# Editing a nanobody against a Thermosporothrix oxidoreductase

The starting design was a 124-residue nanobody (VHH) modelled against a deazaflavin-dependent oxidoreductase of the nitroreductase family, from Thermosporothrix. Every structure and outcome here came from computation, not measurement.

Target sequence: MTLAKQRPRGLTRLLAKLPLLLYRVGLGWLLGKLFVQITHRGRKSGRIRQTVLEVLRYDRRTHEVVVVSGWQGRTDWYRNIQREPALWVTIGRISYRPAQELLSPEETYAVVREVLRRRPREAKALGAVLGIDFTAPDAEAQVTRLFRGVRFWPAYLSRQDDK

Starting design: QVKLEESGGGLVQAGGSLRLSCAASERIPSSNAMAWFRQAPGAEREFVAVINWNIDITYYADSVKGRFTISRDNAKVTVYLQMNNLKREDTAVYFCAVSKDGGDLQDAEDYDYWGQGTQVTVSS

Folding the sequences together gives this model.
């Protein structure tokens, strides 16, 4: 059964929990061993929430992190940061007030593809769970439909404004 | 196990000030926040303020904004709550707490470790 094709009844609550479920059934083995915590404001409630995400790319010099939202970007954390930027980020022993950038579909695919190439056995297993053949001609379209990438970095590092 | 010990509570007249302290027995992980909650008699525990342990980013309940200030001293592994212009409705047992790695920082159920509480009583 492919999760990418299915939408069972009562699914809204299951979709909200699917990143955690995928993590418990094997996502951690795919994406390695580095996690980031983001703190974000709930758009509806105004409450301060924290979400732990696996890191797809990390730059140790700048502390830039790249993560993805699954479920076509319908996760609460991804929707929240589109309305108001993330409040802070913690990775390892480093915390910072982030700047953020929503990645283009092309950049999202490049990051996902890079991770999948490093771990081809895990990529095949993930593809079976999601119903995606990462070697197919339409793999890029499928990845960019399901995933939305985000880049976070310390806000003090990347000001294109005059200061 | 992290042990949290509050101090600084007491009886104070309305309009007065108190400073609460919460000392942790060991280092708090970078991913955790520390917060103050309070519980008046017959009420549920309510959020007061939260601070990130690594950087000075803070949030407050609307009822205390402008009057209360949360701060930290990482060397002493201590968080503080400066309470100014106290009102009768601020009377409660005040608890400090350490968050889980994820969840709602304003929800008491998303905190793993709690102090024993310190009583604050505001008289007319």
């Amino acid at each position: 059964m492919t999760l990418a094709k299915q939408r069972p009844r009562g699914l809204t609550r299951l979709l909200a929990k699917l990143p955690l479920l995928l993590y418990r059934v094997g996502l951690g083995w795919l994406l390695g061993k580095l996690f980031v915590q983001i703190t974000h404001r709930g758009r509806k409630s105004g409450r301060i929430r924290q979400t732990v995400l696996e890191v797809l790319r990390y730059d140790r010099r700048t502390h830039e992190v790249v993560v993805v939202s699954g479920w076509q970007g319908r996760t609460d954390w991804y929707r929240n940061i589109q309305r108001e930027p993330a409040l802070w980020v913690t990775i390892g022993r480093i915390s910072y007030r982030p700047a953020q950038e929503l990645l283009s579909p092309e950049e999202t695919y490049a990051v996902v593809r890079e991770v999948l190439r490093r771990r081809p056995r895990e990529a095949k297993a993930l593809g079976a769970v999601l119903g995606i053949d990462f070697t197919a001609p339409d793999a890029e379209a499928q990845v960019t439909r399901l995933f939305r990438g985000v880049r976070f970095w310390p806000a003090y590092l990347s000001r294109q404004d005059d200061k | 196990q992290v042990k949290l010990e509050e101090s600084g509570g007491g009886l104070v007249q309305a309009g007065g000030s108190l400073r609460l302290s919460c000392a942790a027995s060991e280092r708090i992980p970078s991913s955790n926040a520390m917060a103050w909650f309070r519980q008046a008699p017959g009420a549920e525990r309510e959020f007061v303020a939260v601070i990130n342990w690594n950087i000075d980013i803070t949030y407050y309940a609307d009822s205390v904004k402008g009057r209360f200030t949360i701060s930290r001293d990482n060397a002493k592994v201590t968080v503080y709550l400066q309470m100014n212009n106290l009102k009768r409705e601020d009377t409660a047992v005040y608890f400090c707490a350490v968050s889980k790695d994820g969840g709602d920082l304003q929800d008491a159920e998303d905190y793993d470790y709690w102090g024993q509480g310190t009583q604050v009583t505001v008289s007319s």

Residues are numbered sequentially along each chain, not by an antibody scheme.

The nanobody sat mainly on the target's strands. In CDR3, G103 and L105 paired backbone to backbone with target Q50 and I48, D104 formed a salt bridge with target R47, and Q106 hydrogen-bonded to target R47 and I48. In CDR2, N52, I55, I57 and Y59 gathered around target W88, and N54 bonded to target S95. In CDR1, the S31 backbone bonded to target Q37, while R27 lay near the like charge of target R93. This design was the first reference, the best design so far against which a mutant was judged.

Mutant 1. Predicted affinity for the target after L105->D was greatly reduced. The leucine had nestled against target I48, Q50 and W88, and the mutant had no reliable pose. A short, charged carboxylate probably could not replace a hydrocarbon side chain on this largely nonpolar patch.

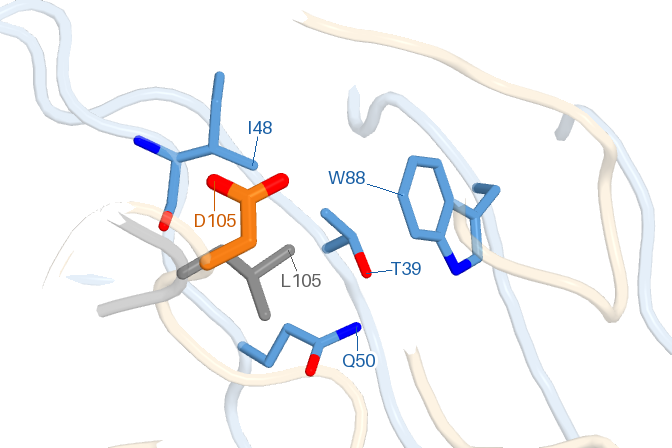
L105->D laid onto the reference pose near target T39, I48, Q50 and W88, with the old side chain gray, the new one orange and target residues blue. Only one of the repeated predictions is pictured each time, with dashes for its possible hydrogen bonds; some don't hold up in repeat predictions, and the text doesn't count them.

Mutant 2. For predicted binding, S31->N with Y59->K was strongly detrimental. Binder Y59 had covered target I48, L87 and W88, and the mutant could not be placed with confidence. Lysine lacks the flat ring that suits such a surface, though the edit near target Q37 may also have contributed.

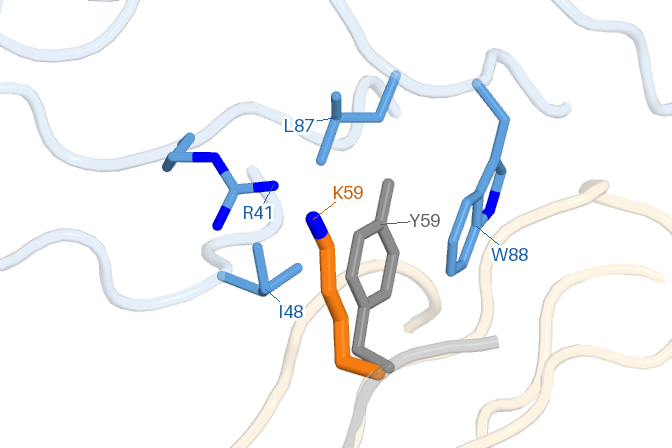
Y59->K laid onto the reference pose, with target R41, I48, L87 and W88.

Mutant 3. With S31->D, I57->L and Y59->L, modelled affinity was far lower than the reference's. Binder I57 had rested on target W88 and R97, sharing the tryptophan with Y59. No dependable pose emerged. The leucines kept nonpolar character but changed shape, and their effect could not be separated from that of the new charge at position 31.

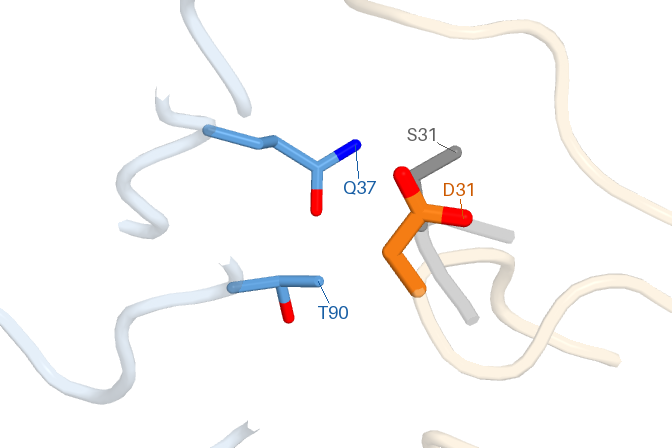
S31->D overlaid on the reference pose beside target Q37 and T90.

Mutant 4. When the binder carried S31->L, its expected affinity fell sharply. Serine had bonded to target Q37 through its backbone, which leucine also possesses, yet the mutant found no convincing placement. This suggested that the position had little room for a larger side chain.

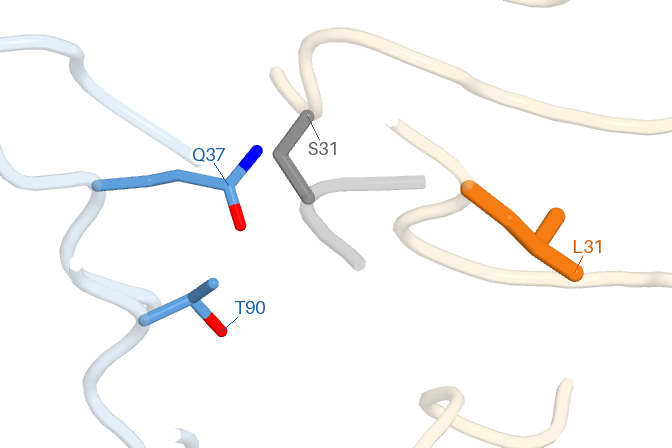
S31->L overlaid on the reference pose beside target Q37 and T90.

Mutant 5. The computed outcome of S30->Q, I55->S and G103->R was a large loss of binding. Binder S30 had only grazed the target, but I55 had lain against target W88, S95 and Y96, and G103 had paired with target Q50. With no trustworthy new pose, lost nonpolar packing and crowding at the glycine were both plausible causes.

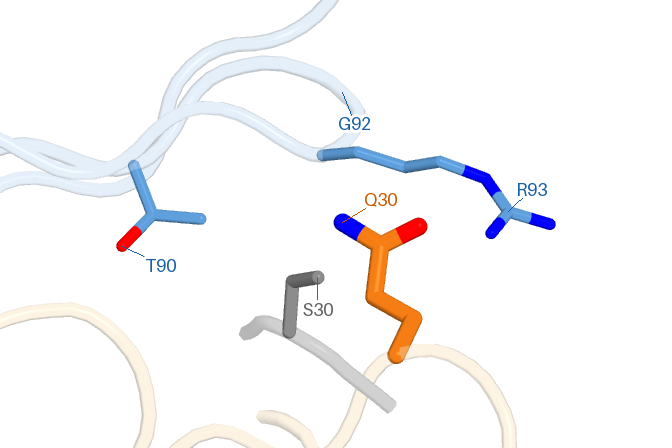
S30->Q laid onto the reference pose near target T90, G92 and R93.

Mutant 6. T58->A made for a better predicted binder. Neither threonine nor alanine at this CDR2 position touched the target consistently, so the contacts did not explain the gain. The edit was carried forward, and this mutant became the reference.

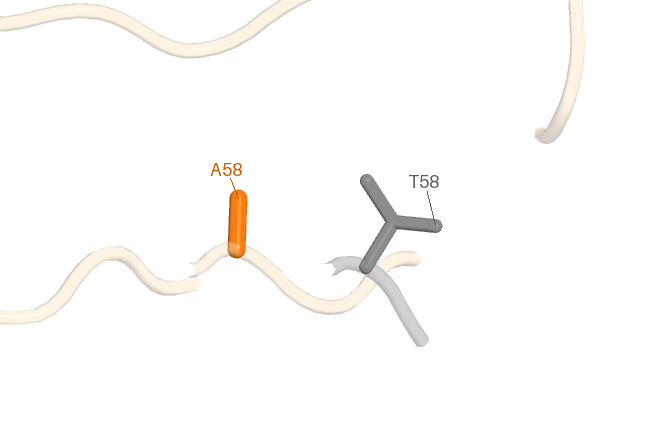
T58->A, with no target residue close enough to be drawn.

Mutant 7. Modelled affinity after S31->I was much reduced. The reference's backbone bond to target Q37 could not be assessed in the mutant, whose pose was uncertain. Like leucine, isoleucine was probably too bulky to stand in for this serine.

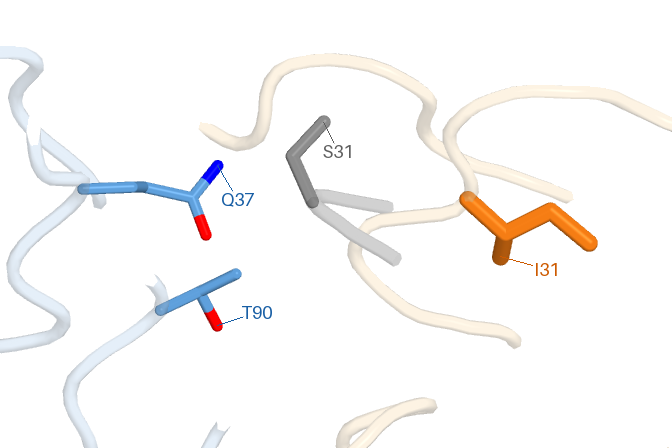
S31->I laid onto the reference pose beside target Q37 and T90.

Mutant 8. For predicted binding, S30->Y was detrimental. In the current reference, the serine had hydrogen-bonded to the backbone of target G92 and leaned on target R93. Tyrosine merely brushed that loop, and binder D101 lost its backbone bond to target Q37. The large ring apparently could not settle where a small hydroxyl had.

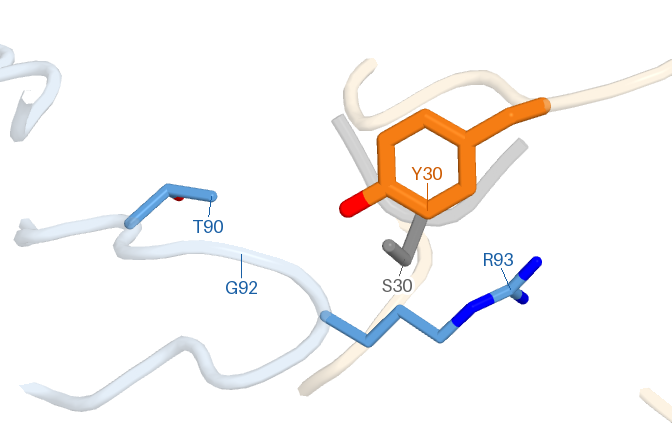
S30->Y near target T90, G92 and R93, with the old binder laid onto the new pose.

Mutant 9. With S30->D and I55->T, expected affinity was far below the reference's. The edits altered both the serine at target G92 and R93 and the isoleucine on target W88, S95 and Y96, leaving no credible pose. Threonine offers aromatic neighbours less nonpolar surface than isoleucine, but either edit could have been responsible.

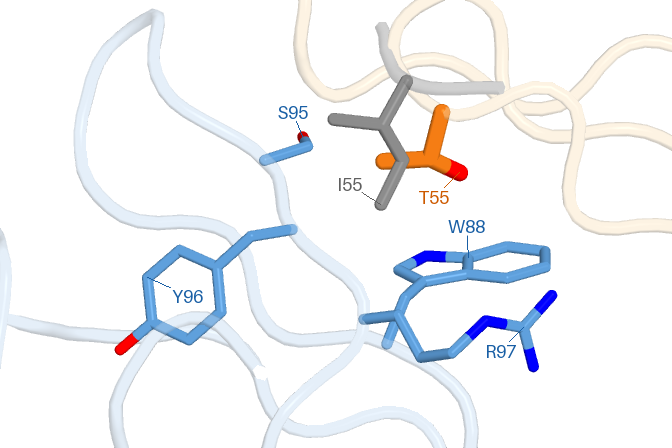
I55->T with target W88, S95, Y96 and R97.

Mutant 10. When the binder carried S30->H, D101->Y and G103->D, its predicted affinity fell. Y101 still touched target R24, but the salt bridge to that arginine passed to binder D103, which kept the pairing with target Q50. H30 lost the bond to target G92, S31 lost its bond to target Q37, and D104 shifted its packing from target R47 to R49. The replacement contacts seemingly did not offset these losses.

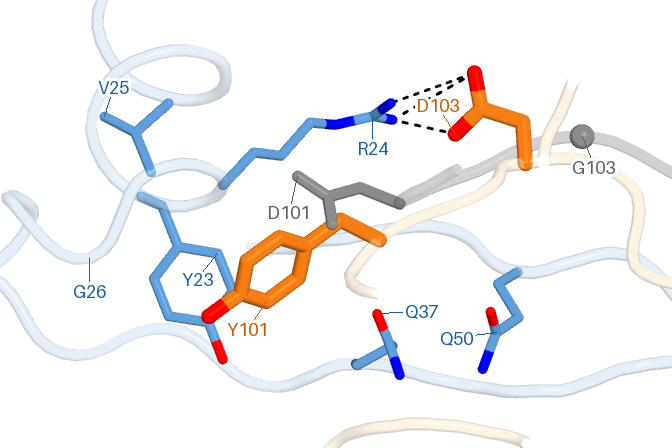
D101->Y and G103->D with target Y23, R24, Q37 and Q50.

Mutant 11. The modelled outcome of D101->P with Q106->E was an improvement in binding. Proline gave up the salt bridge to target R24 and the bond to Q37, and lay against Y23 and R24 on the target's helix. E106 kept the glutamine's contacts. In CDR1, S30 and S31 lost their hydrogen bonds, while N32 gained bonds to target Q50 and T90. Proline's rigid ring may have favored this arrangement, although neither edit was tested alone. Both entered the new reference.

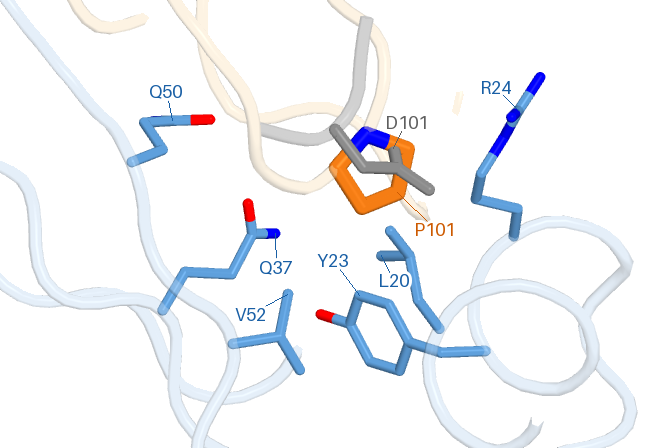
D101->P with target L20, Y23, R24, Q37, Q50 and V52.

Mutant 12. N54->E, E106->Q and A108->P made for a better predicted binder. E54 stayed against target S95 but lost the asparagine's hydrogen bonds to target R93 and S95. Restoring Q106 changed none of its contacts, P108 had no lasting contact, and binder K100 no longer sat near the like charge of target R24. Less repulsion or a stiffer CDR3 might have helped, but the contacts gave no clear answer. This mutant became the reference.

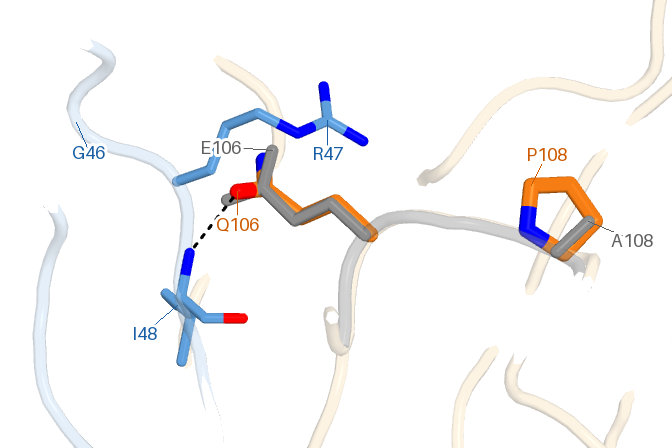
E106->Q and A108->P with target G46, R47 and I48.

Mutant 13. With N32->R, E54->Q and G103->D, computed affinity was lower than the reference's. Q54 gained bonds to the target backbone at R93 and S95, and D103 formed a salt bridge with target R49. However, R32 lost the asparagine's hold on target Q50 and T90, and binder G102 lost a backbone bond to target Q37. The new polar contacts were apparently worth less than those given up.

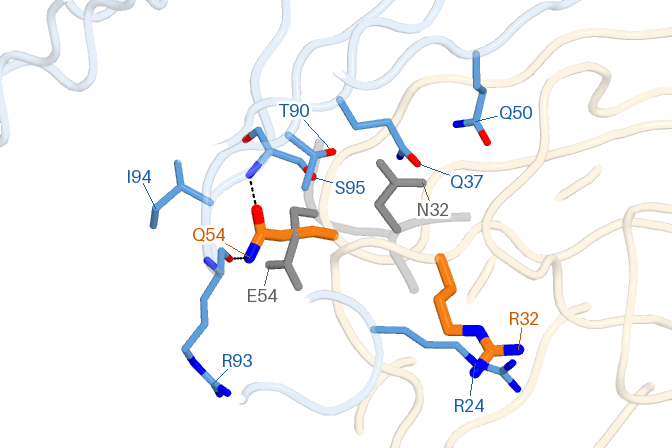
E54->Q and N32->R with target Q50, T90, R93, I94 and S95.

Mutant 14. When the binder carried P101->Q, G103->L and L105->F, its expected affinity dropped steeply. The original residues had touched the target's helix, paired with its strand and reached its W88, and the mutant could not be reliably positioned. Added bulk along CDR3 may have spoiled the fit, but no single edit could be blamed.

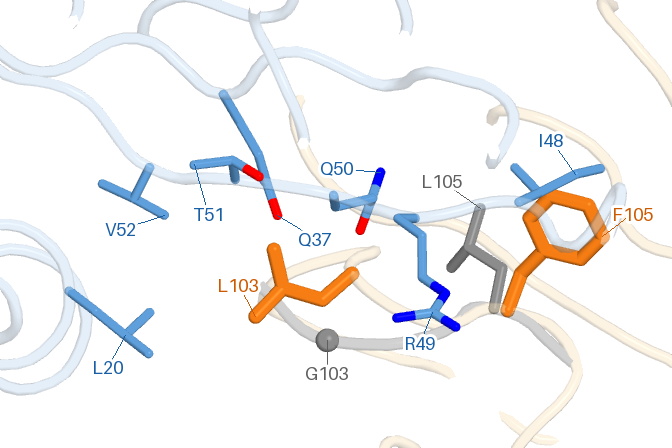
L105->F and G103->L laid onto the reference pose, with target L20, Q37 and I48 through V52.

Mutant 15. The predicted outcome of G103->L alone was a large loss of binding. Leucine preserved the backbone pairing with target Q50 and reached target K17 and L20, while binder D110 gained a salt bridge to K17. But binder K100 now approached that same positive charge, N32 lost its bond to target Q50 and its packing on T90, and N52 lost its bond to target S95. Making room for a side chain probably disturbed the interface elsewhere.

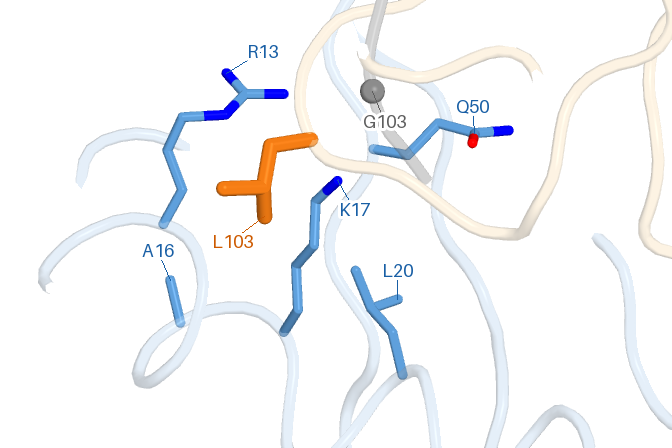
G103->L with target R13, A16, K17, L20 and Q50.

Mutant 16. R27->L, S30->W and I55->S made for a far worse modelled binder. L27 removed the like charge near target R93, but neither it nor W30 made steady contact. Where isoleucine had pressed on target S95 and Y96, S55 scarcely reached S95. That lost packing was a likely contributor, consistent with the earlier mutants carrying a small polar residue there.

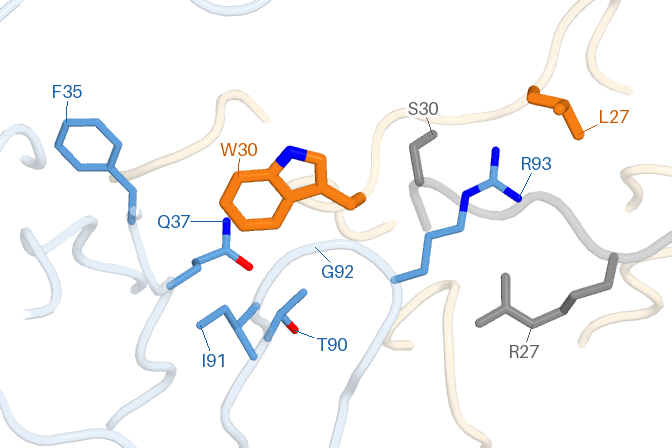
S30->W and R27->L with target F35, Q37 and T90 through R93.

Mutant 17. Computed affinity after P29->S and G103->D was greatly reduced. Binder position 29 had little contact before and none that held afterwards. D103 again bridged to target R49, but N32 lost its bond to target Q50 and its packing on T90, and G102 let go of target Q37. The resemblance to mutant 15 pointed to the missing glycine, though removing a proline could also have loosened CDR1.

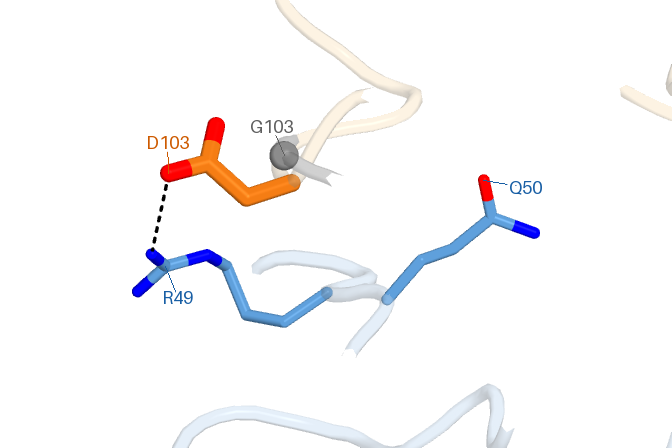
G103->D with target R49 and Q50.

Mutant 18. For predicted binding, N32->I with Y59->H was strongly detrimental. I32 touched target R24, but its nonpolar side chain could not keep the hydrogen bonds to target Q50 and T90. H59 retained target I48 and L87 and bonded to R41, yet no longer covered W88. Either loss may have outweighed the gains, which included a salt bridge from binder D112 to target R24.

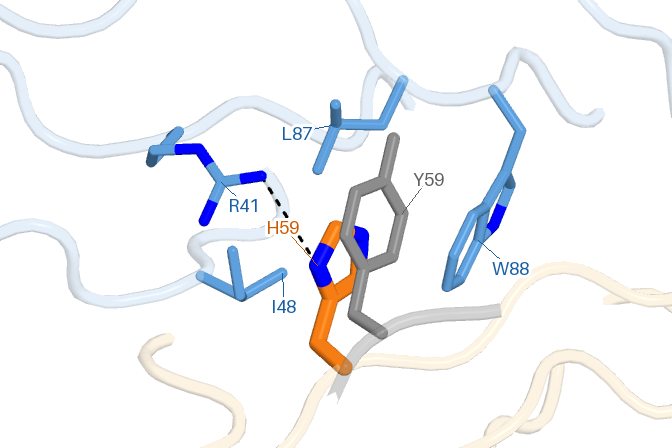
Y59->H with target R41, I48, L87 and W88.

The best design overall was mutant 12, which carried N54->E, T58->A, D101->P and A108->P relative to the start. Its interface was confidently modelled, and its predicted binding was far better than the starting design's.

Final design: QVKLEESGGGLVQAGGSLRLSCAASERIPSSNAMAWFRQAPGAEREFVAVINWEIDIAYYADSVKGRFTISRDNAKVTVYLQMNNLKREDTAVYFCAVSKPGGDLQDPEDYDYWGQGTQVTVSS

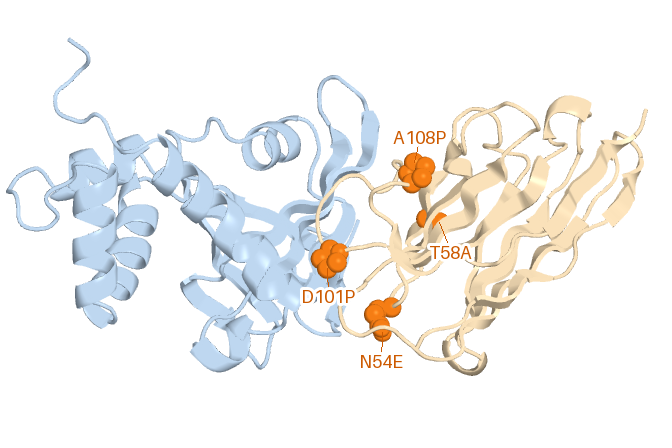
The final complex, with the target pale blue, the binder pale orange and side chains that differ from the start as orange spheres.

For this target, the predictions favored a CDR3 whose backbone paired with the strand from target R47 to Q50. That meant glycine at binder position 103, an acidic D104 facing target R47, and a nonpolar L105 against target I48 and W88. In CDR2, they favored hydrophobic I55 and I57 and an aromatic Y59 over the surface around target W88 and Y96. In CDR1, they favored small residues at 30 and 31, with the amide of N32 bonding to target Q50 and T90. Alanine at 58 helped by itself, whereas E54, P101 and P108 were supported only in combinations.

The predictions disfavored a negative charge at binder position 105 and bulk at 30, 31 or 103. Combinations that put a small polar residue at 55 or replaced N32 or Y59 also fared poorly. An added salt bridge was no reason to accept a mutant when it came at the cost of the existing packing and hydrogen bonds.